# An antibody Fv against a Dimargaritaceae thioesterase domain-containing protein

The target is a thioesterase domain-containing protein from the fungal family Dimargaritaceae, and the sequence used may represent just one domain.

Target sequence: MPLHHVRTVFRRFIRHNGFDAAILAQLAIIEATPGRVVCQVPVQQENTNRLGTAHGGWLATIVDVAGSLSIASYGRDKTGVSVDINTSYLSAAKLGDMLTVDAVCLKLGRNLAFTQVDLKVGEKQVATGRHTKHLGGQPPHPAKPEPSS

Its site runs from a helix bearing R7, F10, R11 and I14, across a loop and strand spanning A25 to E31, to a polar stretch at Q44, Q45 and E46, with L95 nearby. The binder is an antibody Fv with a heavy chain (HC) and a light chain (LC).

Starting design: VH: DVQLQESGPSLVKPSQTLSLTCSVTGDSKKNQSSSWIRKFPGNRLEYMGFVNDVEFPKYNPSLKSRISITRDTSKNQYYLDLNSVTTEDTATYYCANTLLQYWGQGTLVTVSA VL: DIVLTQSPATLSVTPGNSVSLSCRASQSIGLRLHWYQQKSHESPRLLIKYASIRESGIPSRFSGSGSGTDFTLSINSVETEDFGMYFCQQKGPFHSTFGGGTKLEIK

Modelled complex:
Amino acid sequence: MPLHHVRTVFRRFIRHNGFDAAILAQLAIIEATPGRVVCQVPVQQENTNRLGTAHGGWLATIVDVAGSLSIASYGRDKTGVSVDINTSYLSAAKLGDMLTVDAVCLKLGRNLAFTQVDLKVGEKQVATGRHTKHLGGQPPHPAKPEPSS
Amino acid sequence: DVQLQESGPSLVKPSQTLSLTCSVTGDSKKNQSSSWIRKFPGNRLEYMGFVNDVEFPKYNPSLKSRISITRDTSKNQYYLDLNSVTTEDTATYYCANTLLQYWGQGTLVTVSA
Amino acid sequence: DIVLTQSPATLSVTPGNSVSLSCRASQSIGLRLHWYQQKSHESPRLLIKYASIRESGIPSRFSGSGSGTDFTLSINSVETEDFGMYFCQQKGPFHSTFGGGTKLEIK
């Protein structure tokens, strides 16, 4: 259920044939549970800087999109608008590497959602980011409640 | 490990539609999008197109008017339809993951009256 | 379309010797050049991606070089299992073309 829904939401991003389609068409969603999405995406030449490593802007876009998909994994059709995106770049990903993207919705509140996205090649952490979104006042869908902790 | 296997008719008549299925078994998480490639007599390879994880296809421009590549995620299957075939479409047809790391064994399709 | 021209069409070599196979692109493709081996009755096998990155499991005697329009696949000390067809491929984000191939055969 969450996987199908997340793919439907991502399909809308790609079908707009805009920025996301231009640079993330090869992103595949491999797992989804309420509040968590795992993706894979290869580093292709179009995704690299002049040094042959993954472009920081491209990695930040993955944080943007994957964070939004983690919100969608609760069954939401709309994931809101970005308030803040922070990305820390920890090590390089090289042309030809496969990135694993692990996105978690840390908190889904009434008006705000807080997400964290970790990007790795194998065990090497490439980047980590936080993405906070304003939900526009729409109450969370109760398909699966947030864990108590 | 991922295994891909092409299936479909080995003989198709001119003007008909060539329809092939690619079945994915094993660790299907490693094959979330697929490409179709064909090899003509004389060893020429032609990339035909792909369909991605969310069913968005891209096609070789020379085939765009006659080709459809689709998938059924619930069956882990990918489909190639090539309309209005001629004898020039006789080839061995392969499916592969989008990075072309994993290939099926190929299936020869002959277009003959 | 981007045309890839492979040369020579056929290359005869005695096992143990080294060879180089050429692929030229009709326009710059940066590093978007990949090399495949195909033996009789087998599917193509990816050898080199992005001009010079060897795929996992490919012997170190295979290497690739080049960028832009001129690319080379080198095989040091050819083994009997290496005979067959070699193809180059350029792959953009939405479309790809293959070269015409080089047949590597025993001298």
């Amino acid at each position: 259920m969450p996987l199908h829904h997340v793919r439907t939401v991502f399909r809308r991003f790609i079908r707009h044939n805009g920025f996301d389609a231009a640079i993330l068409a090869q992103l595949a969603i491999i797992e989804a549970t309420p509040g968590r999405v795992v993706c894979q995406v290869p580093v292709q030449q179009e995704n690299t800087n002049r040094l042959g490593t993954a472009h920081g802007g491209w990695l930040a876009t993955i944080v943007d999109v994957a964070g939004s998909l983690s919100i969608a994994s609760y069954g939401r059709d709309k994931t809101g608008v970005s308030v803040d995106i922070n990305t820390s770049y920890l090590s390089a990903a090289k042309l030809g590497d496969m990135l694993t993207v692990d996105a978690v919705c840390l908190k889904l509140g009434r008006n705000l959602a807080f997400t964290q996205v970790d990007l790795k090649v194998g065990e090497k952490q490439v980047a980590t980011g936080r993405h906070t979104k304003h939900l526009g006042g729409q109450p969370p869908h109760p398909a699966k409640p947030e864990p108590s902790s | 490990d991922v295994q891909l296997q092409e299936s479909g008719p080995s003989l198709v008549k001119p003007s008909q539609t060539l329809s092939l299925t690619c079945s994915v078994t094993g660790d299907s998480k490693k094959n979330q999008s697929s490409s179709w490639i064909r090899k003509f007599p004389g060893n020429r390879l032609e990339y035909m197109g792909f369909v991605n994880d969310v069913e968005f296809p891209k096609y070789n421009p020379s085939l765009k008017s006659r080709i459809s590549i689709t998938r059924d995620t619930s069956k882990n299957q990918y489909y190639l339809d090539l309309n209005s075939v001629t004898t020039e479409d006789t080839a061995t047809y392969y499916c592969a993951n989008t990075l072309l790391q994993y290939w099926g064994q190929g299936t020869l399709v002959t277009v003959s009256a | 379309d981007i045309v890839l021209t492979q040369s020579p069409a056929t290359l005869s070599v005695t096992p143990g010797n080294s060879v180089s196979l050429s692929c030229r692109a009709s326009q710059s493709i940066g590093l978007r050049l990949h090399w495949y081996q195909q033996k009789s009755h087998e599917s193509p096998r990816l050898l080199i991606k992005y001009a010079s990155i060897r795929e996992s499991g490919i012997p170190s005697r295979f290497s690739g070089s080049g960028s832009g329009t001129d690319f080379t696949l080198s095989i040091n000390s050819v083994e009997t299992e290496d005979f067959g067809m070699y193809f180059c491929q350029q792959k953009g984000p939405f479309h790809s073309t293959f070269g015409g191939g080089t047949k590597l055969e025993i001298k």

Numbering is sequential along each chain, and residues without an HC or LC label belong to the target. All structures and binding verdicts here come from computation, not experiment. Each mutant is made from, and compared with, the best design so far, called the incumbent.

## CDR-H2 and its surroundings

The first edit is HC F50W, at a CDR-H2 phenylalanine that only grazes Q26. The mutant ranks higher and becomes the incumbent. The tryptophan lies against both A25 and Q26, so its larger ring probably fills space that phenylalanine leaves open.

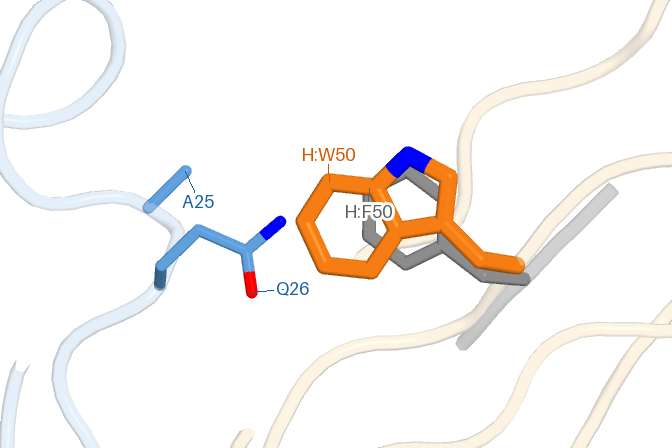
HC F50W beside A25 and Q26, with the old side chain gray, the new one orange and target residues blue. Here and below, any dashes link polar atoms that lie close in one sampled model; the text follows the consensus of the predictions, so the two can differ.

HC E55D shortens an acid that forms a salt bridge with R11. The ranking is essentially unchanged, and the incumbent stays. Aspartate keeps the bridge, suggesting that either length can deliver the charge. Elsewhere HC F56 gains contact with R15, while HC Q32 lets go of R7 and I30.

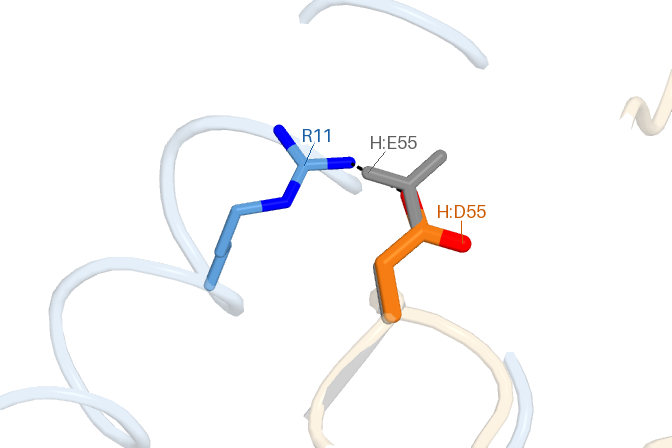
HC E55D with target residue R11.

HC N52D + HC T98I + LC R32L alters both chains. HC N52 hydrogen-bonds to the A25 backbone, HC T98 brushes Q26, and LC R32 engages Q45 and forms a salt bridge with E46. The predicted effect is strongly negative, and no reliable binding geometry emerges. Leucine cannot pair with E46, and aspartate lacks asparagine's hydrogen-bond donor, but the individual costs cannot be separated.

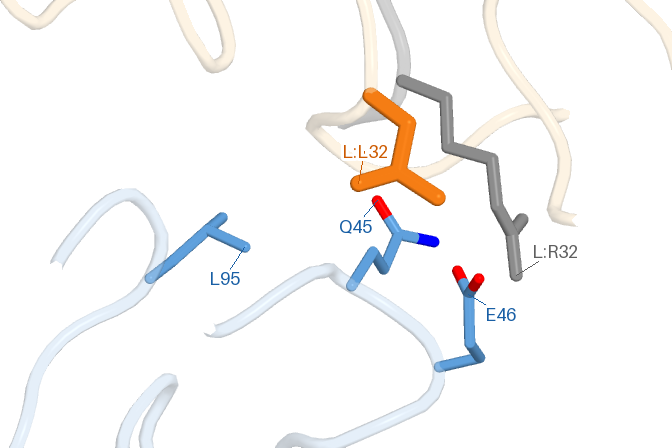
LC R32L overlaid on the earlier pose, with Q45, E46 and L95.

In HC W50S + HC D53Y, one edit replaces the ring against A25 and Q26. The other replaces an aspartate that pairs with R7, rests on A28 and hydrogen-bonds to the I29 backbone. This mutant ranks far worse, with no dependable placement on the target. Serine may leave a gap, while tyrosine puts uncharged bulk where a small acid fits.

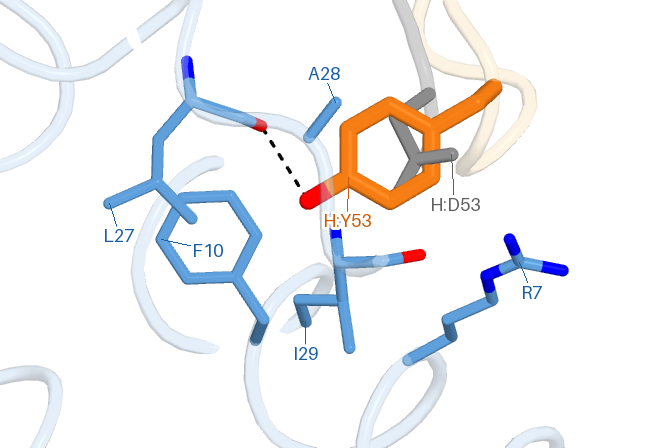
HC D53Y among R7, F10, L27, A28 and I29.

## The surface around Q44 and L95

LC Y50T + LC K91Q + LC P93H changes a tyrosine lying on L95 and G96, a lysine with no lasting target contact, and a proline against E46. The combination is predicted to be very harmful, and its pose is uncertain. Loss of the aromatic surface is one plausible cause, though the two CDR-L3 edits could also reshape their loop.

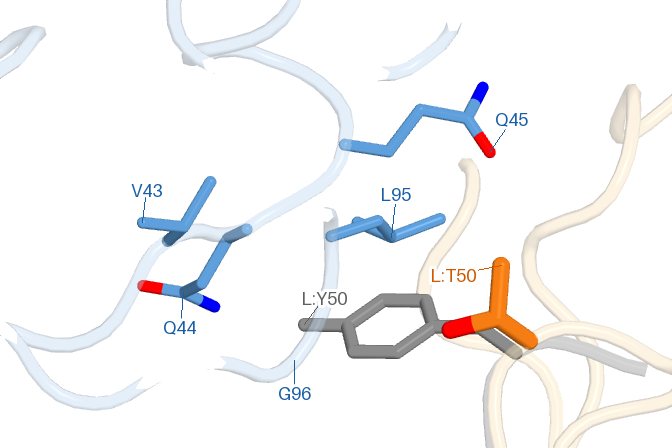
LC Y50T overlaid on the earlier pose, near Q44, Q45, L95 and G96.

HC F56Y + HC T98Y + LC Y50W involves the phenylalanine on I14, the threonine at the edge of Q26, and the tyrosine on L95 and G96. The mutant ranks far higher, and all three edits pass into the new incumbent. HC Y56 keeps I14 and adds a hydrogen bond to N17. HC Y98 packs against Q26 and Q44 and hydrogen-bonds to the latter, while LC W50 covers Q44, Q45 and L95. HC S33 also gains a hydrogen bond to Q26, which HC W50 no longer packs against. Tyrosine plausibly suits these amide-rich surfaces by offering both a flat face and a hydroxyl, but no single edit can take the credit.

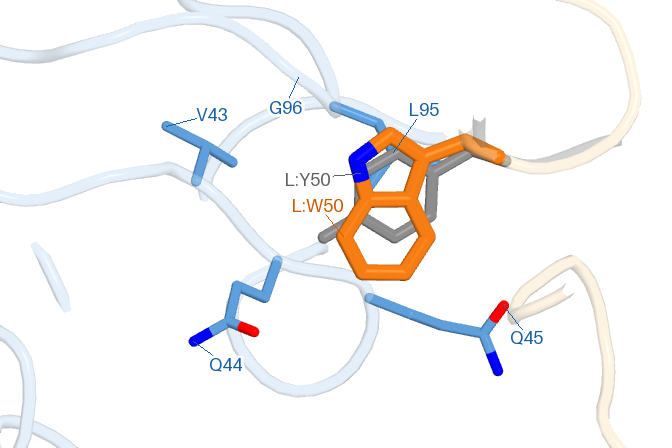
LC Y50W with V43, Q44, Q45, L95 and G96.

## The arginine helix and the Q45 flank

HC D53T + HC E55D changes the acids paired with R7 and R11, the first of which also contacts A28 and the I29 backbone. The predicted effect is negative, so neither edit is kept. HC D55 still pairs with R11, but HC T53 retains only A28, and the bond from HC S33 to Q26 disappears. Since HC E55D alone was harmless earlier, the lost polar contacts at HC 53 are the likelier cause.

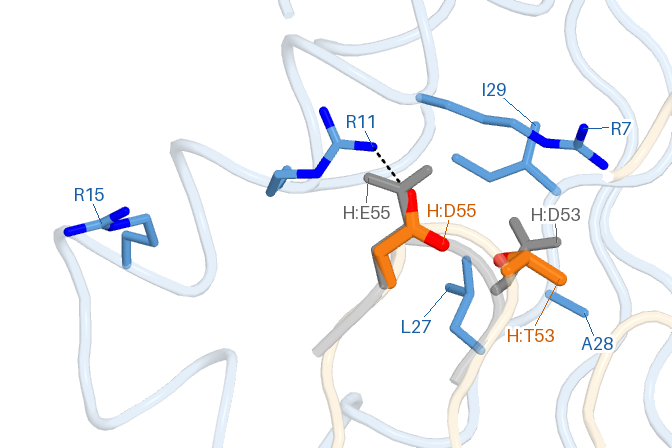
HC D53T + HC E55D near R7, R11, A28 and I29.

LC G30Q adds a side chain to a CDR-L1 glycine that scarcely meets Q45. The mutant ranks about level with the incumbent, which remains in place. Glutamine packs against Q45 and hydrogen-bonds to it, while HC V54 loses I14 and HC L99 loses P42. An added hydrogen bond need not improve a design, perhaps because it only replaces one to water.

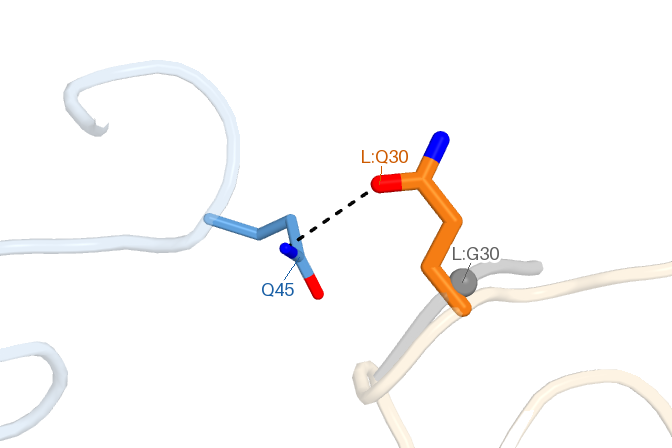
LC G30Q beside Q45.

In the same loop, LC I29F + LC L31N replaces an isoleucine that skims Q45 and a leucine that touches L95 and makes a backbone hydrogen bond to Q45. The pair ranks much lower. Both new residues hardly reach Q45, and the old LC L31 contacts are gone, as are those of HC Q32 with R7 and HC V54 with I14. Either edit might distort CDR-L1 enough to disturb the wider fit.

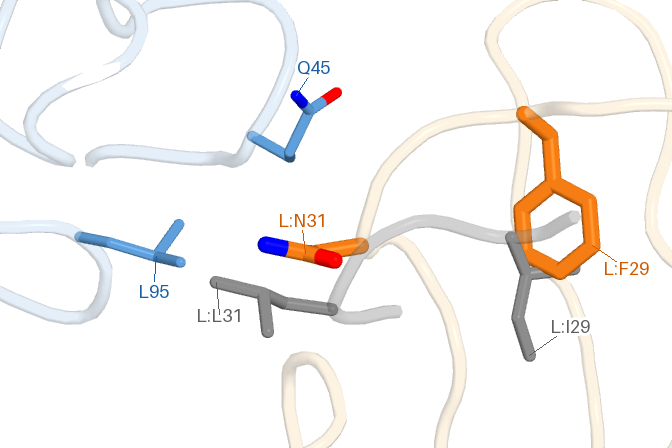
LC I29F + LC L31N with Q45 and L95.

HC V54E + HC Y98N changes a valine nestled among R7, F10, R11 and I14, with a backbone hydrogen bond to R11, and the tyrosine spanning Q26 and Q44. These edits are predicted to be severely harmful, leaving no trustworthy pose. The first puts charge into a closely packed spot and the second removes a broad ring, so either could be responsible.

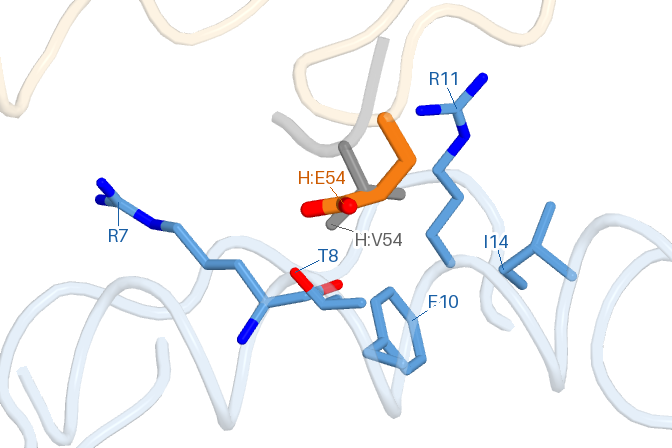
HC V54E among R7, T8, F10, R11 and I14.

## The LC loops facing Q45 and E46

LC W50Y + LC P93L restores the original tyrosine in place of the tryptophan on Q44, Q45 and L95, and replaces a proline now only just touching E46. The mutant ranks better and takes over as incumbent. LC Y50 returns to L95 and G96, LC L93 reaches Q44 and E46, and LC R32 gains packing against E46, although HC V54 loses I14. Leucine's longer reach may explain the gain, but the reversion could contribute too. The earlier triple mutant's advantage evidently need not rest on its LC tryptophan.

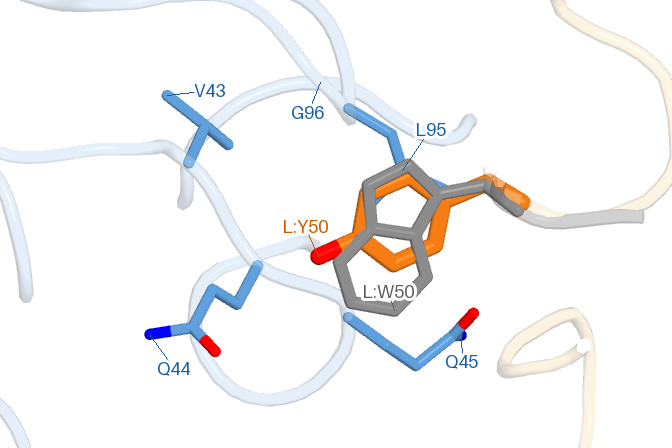
LC W50Y with V43, Q44, Q45, L95 and G96.

LC L31M revisits the leucine that contacts L95 and bonds to Q45 through the backbone. It is predicted to be harmless but no better, and is not adopted. Methionine keeps the bond and gives up L95, while LC L93 gains a backbone hydrogen bond to E46. Contact with L95 from this position appears dispensable.

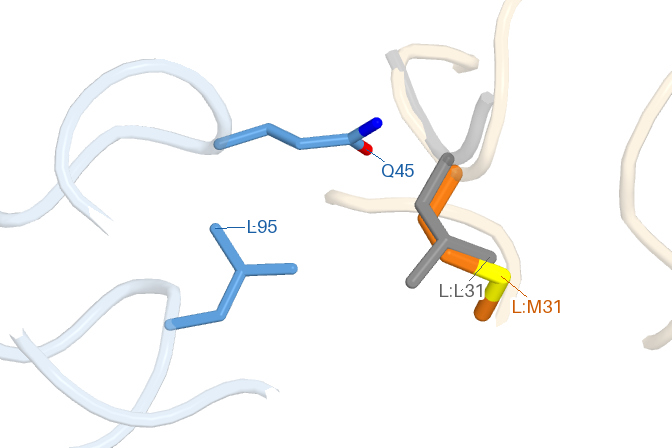
LC L31M beside Q45 and L95.

LC Y50K + LC L93M exchanges the ring on L95 and G96 and the leucine on Q44 and E46 for flexible side chains. The result ranks far lower, and the binder shifts on the target. LC K50 now hydrogen-bonds to T48 and N49, and LC M93 moves to A22. Contacts form elsewhere, including LC H34 with Q45, but HC Y98 loses its bond to Q44, and HC K29 and HC Q32 leave I30. The new contacts apparently fail to make up for the old arrangement.

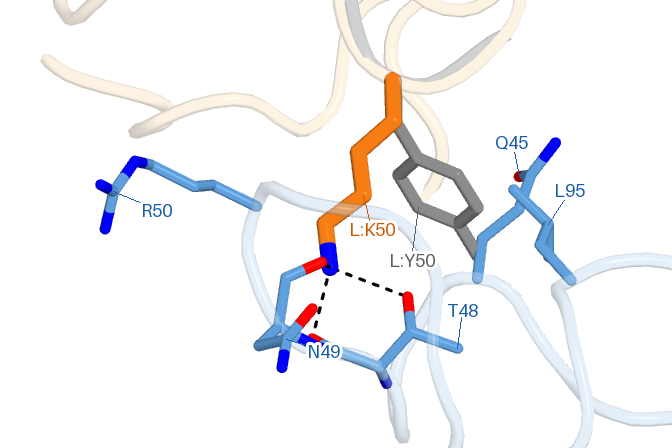
LC Y50K near Q45, T48, N49, R50 and L95, with the earlier binder overlaid on the new pose.

LC L31F + LC G92F puts rings in place of the leucine at Q45 and L95 and a glycine that barely reaches E46. The predicted effect is heavily negative. LC F31 keeps only the backbone bond, and LC F92 settles against E46, while LC R32 loses its packing on E46 and LC L93 loses Q44. Because methionine shed L95 without penalty, crowding by one or both rings is a more plausible explanation than that lost contact.

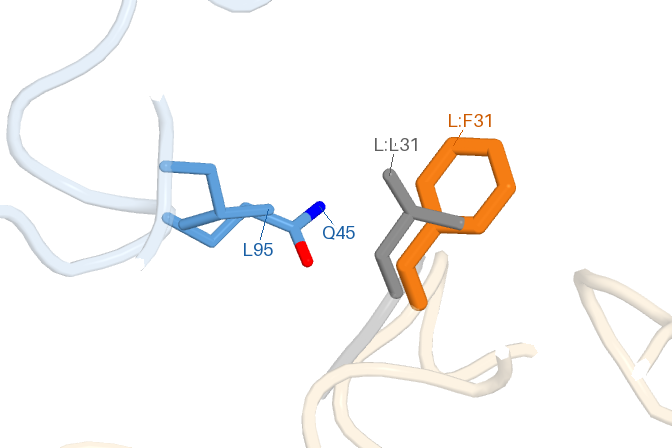
LC L31F beside Q45 and L95.

## The HC against the helix and strand

HC V54E is now made alone, at the valine that packs against R7, F10 and R11 and bonds to R11 through the backbone. It ranks far worse, and the model finds no convincing pose. This edit is therefore damaging even with HC Y98 intact. Two nearby arginines might seem to invite an acid, but the spot probably selects a compact nonpolar group that can lie against F10 and the arginines' hydrocarbon stems.

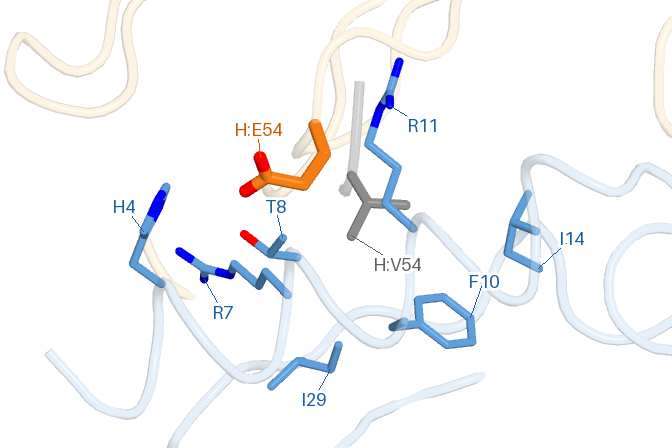
HC V54E with R7, F10, R11, I14 and neighboring target residues.

HC K29I + HC Q32D alters two CDR-H1 residues that both rest on I30. The lysine also forms a salt bridge with E31, while the glutamine touches A28 and hydrogen-bonds to R7. The mutant ranks much lower and cannot be placed with confidence. Removing a positive charge and adding a negative one near E31 may be unfavorable, although neither edit is tested alone.

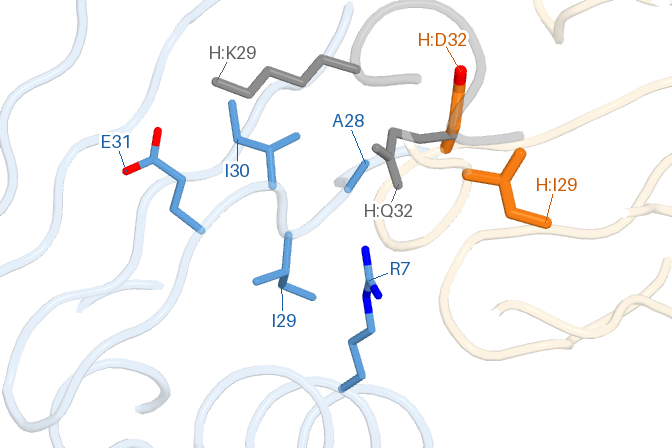
HC K29I + HC Q32D overlaid on the earlier pose, with R7, A28, I29, I30 and E31.

## The interface as a whole

The best design overall carries HC F50W + HC F56Y + HC T98Y + LC P93L. It ranks far higher than the start, and its interface is predicted with confidence.

Final design: VH: DVQLQESGPSLVKPSQTLSLTCSVTGDSKKNQSSSWIRKFPGNRLEYMGWVNDVEYPKYNPSLKSRISITRDTSKNQYYLDLNSVTTEDTATYYCANYLLQYWGQGTLVTVSA VL: DIVLTQSPATLSVTPGNSVSLSCRASQSIGLRLHWYQQKSHESPRLLIKYASIRESGIPSRFSGSGSGTDFTLSINSVETEDFGMYFCQQKGLFHSTFGGGTKLEIK

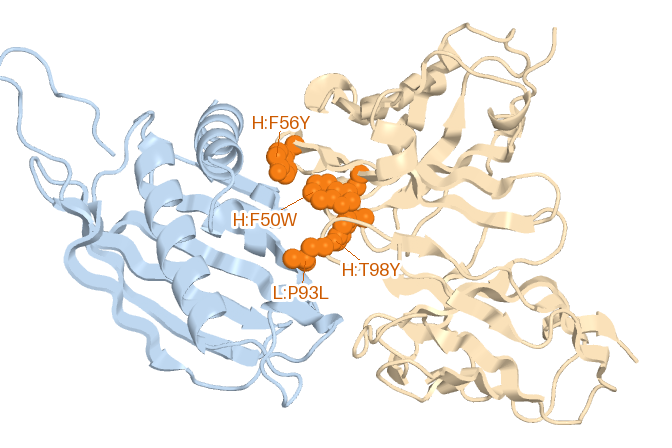
The final complex, with the target pale blue, the binder pale orange and side chains that differ from the start as orange spheres.

Along the helix and strand, the predictions favor a small nonpolar HC V54 flanked by acids: HC D53 for R7, and glutamate or aspartate at HC 55 for R11. They also favor retaining HC K29 opposite E31, and the amides of HC Q32 and HC N52 for R7 and the A25 backbone, though these three are changed only in combinations.

Elsewhere, the preferred design uses aromatic rings: tryptophan at HC 50, and tyrosines at HC 56 on I14, HC 98 on Q26 and Q44, and LC 50 on L95 and G96. Only the tryptophan's predicted benefit is shown in isolation. Around Q45 and E46, the predictions favor a positive LC R32, leucine at LC 93, and leucine or methionine at LC 31.

The clearest thing to avoid is glutamate at HC 54. With less certainty about individual edits, the predictions also disfavor removing the charged partners of R7, E31 or E46, replacing the LC 50 ring with a small or charged side chain, and crowding CDR-L1 and CDR-L3 with extra phenylalanines.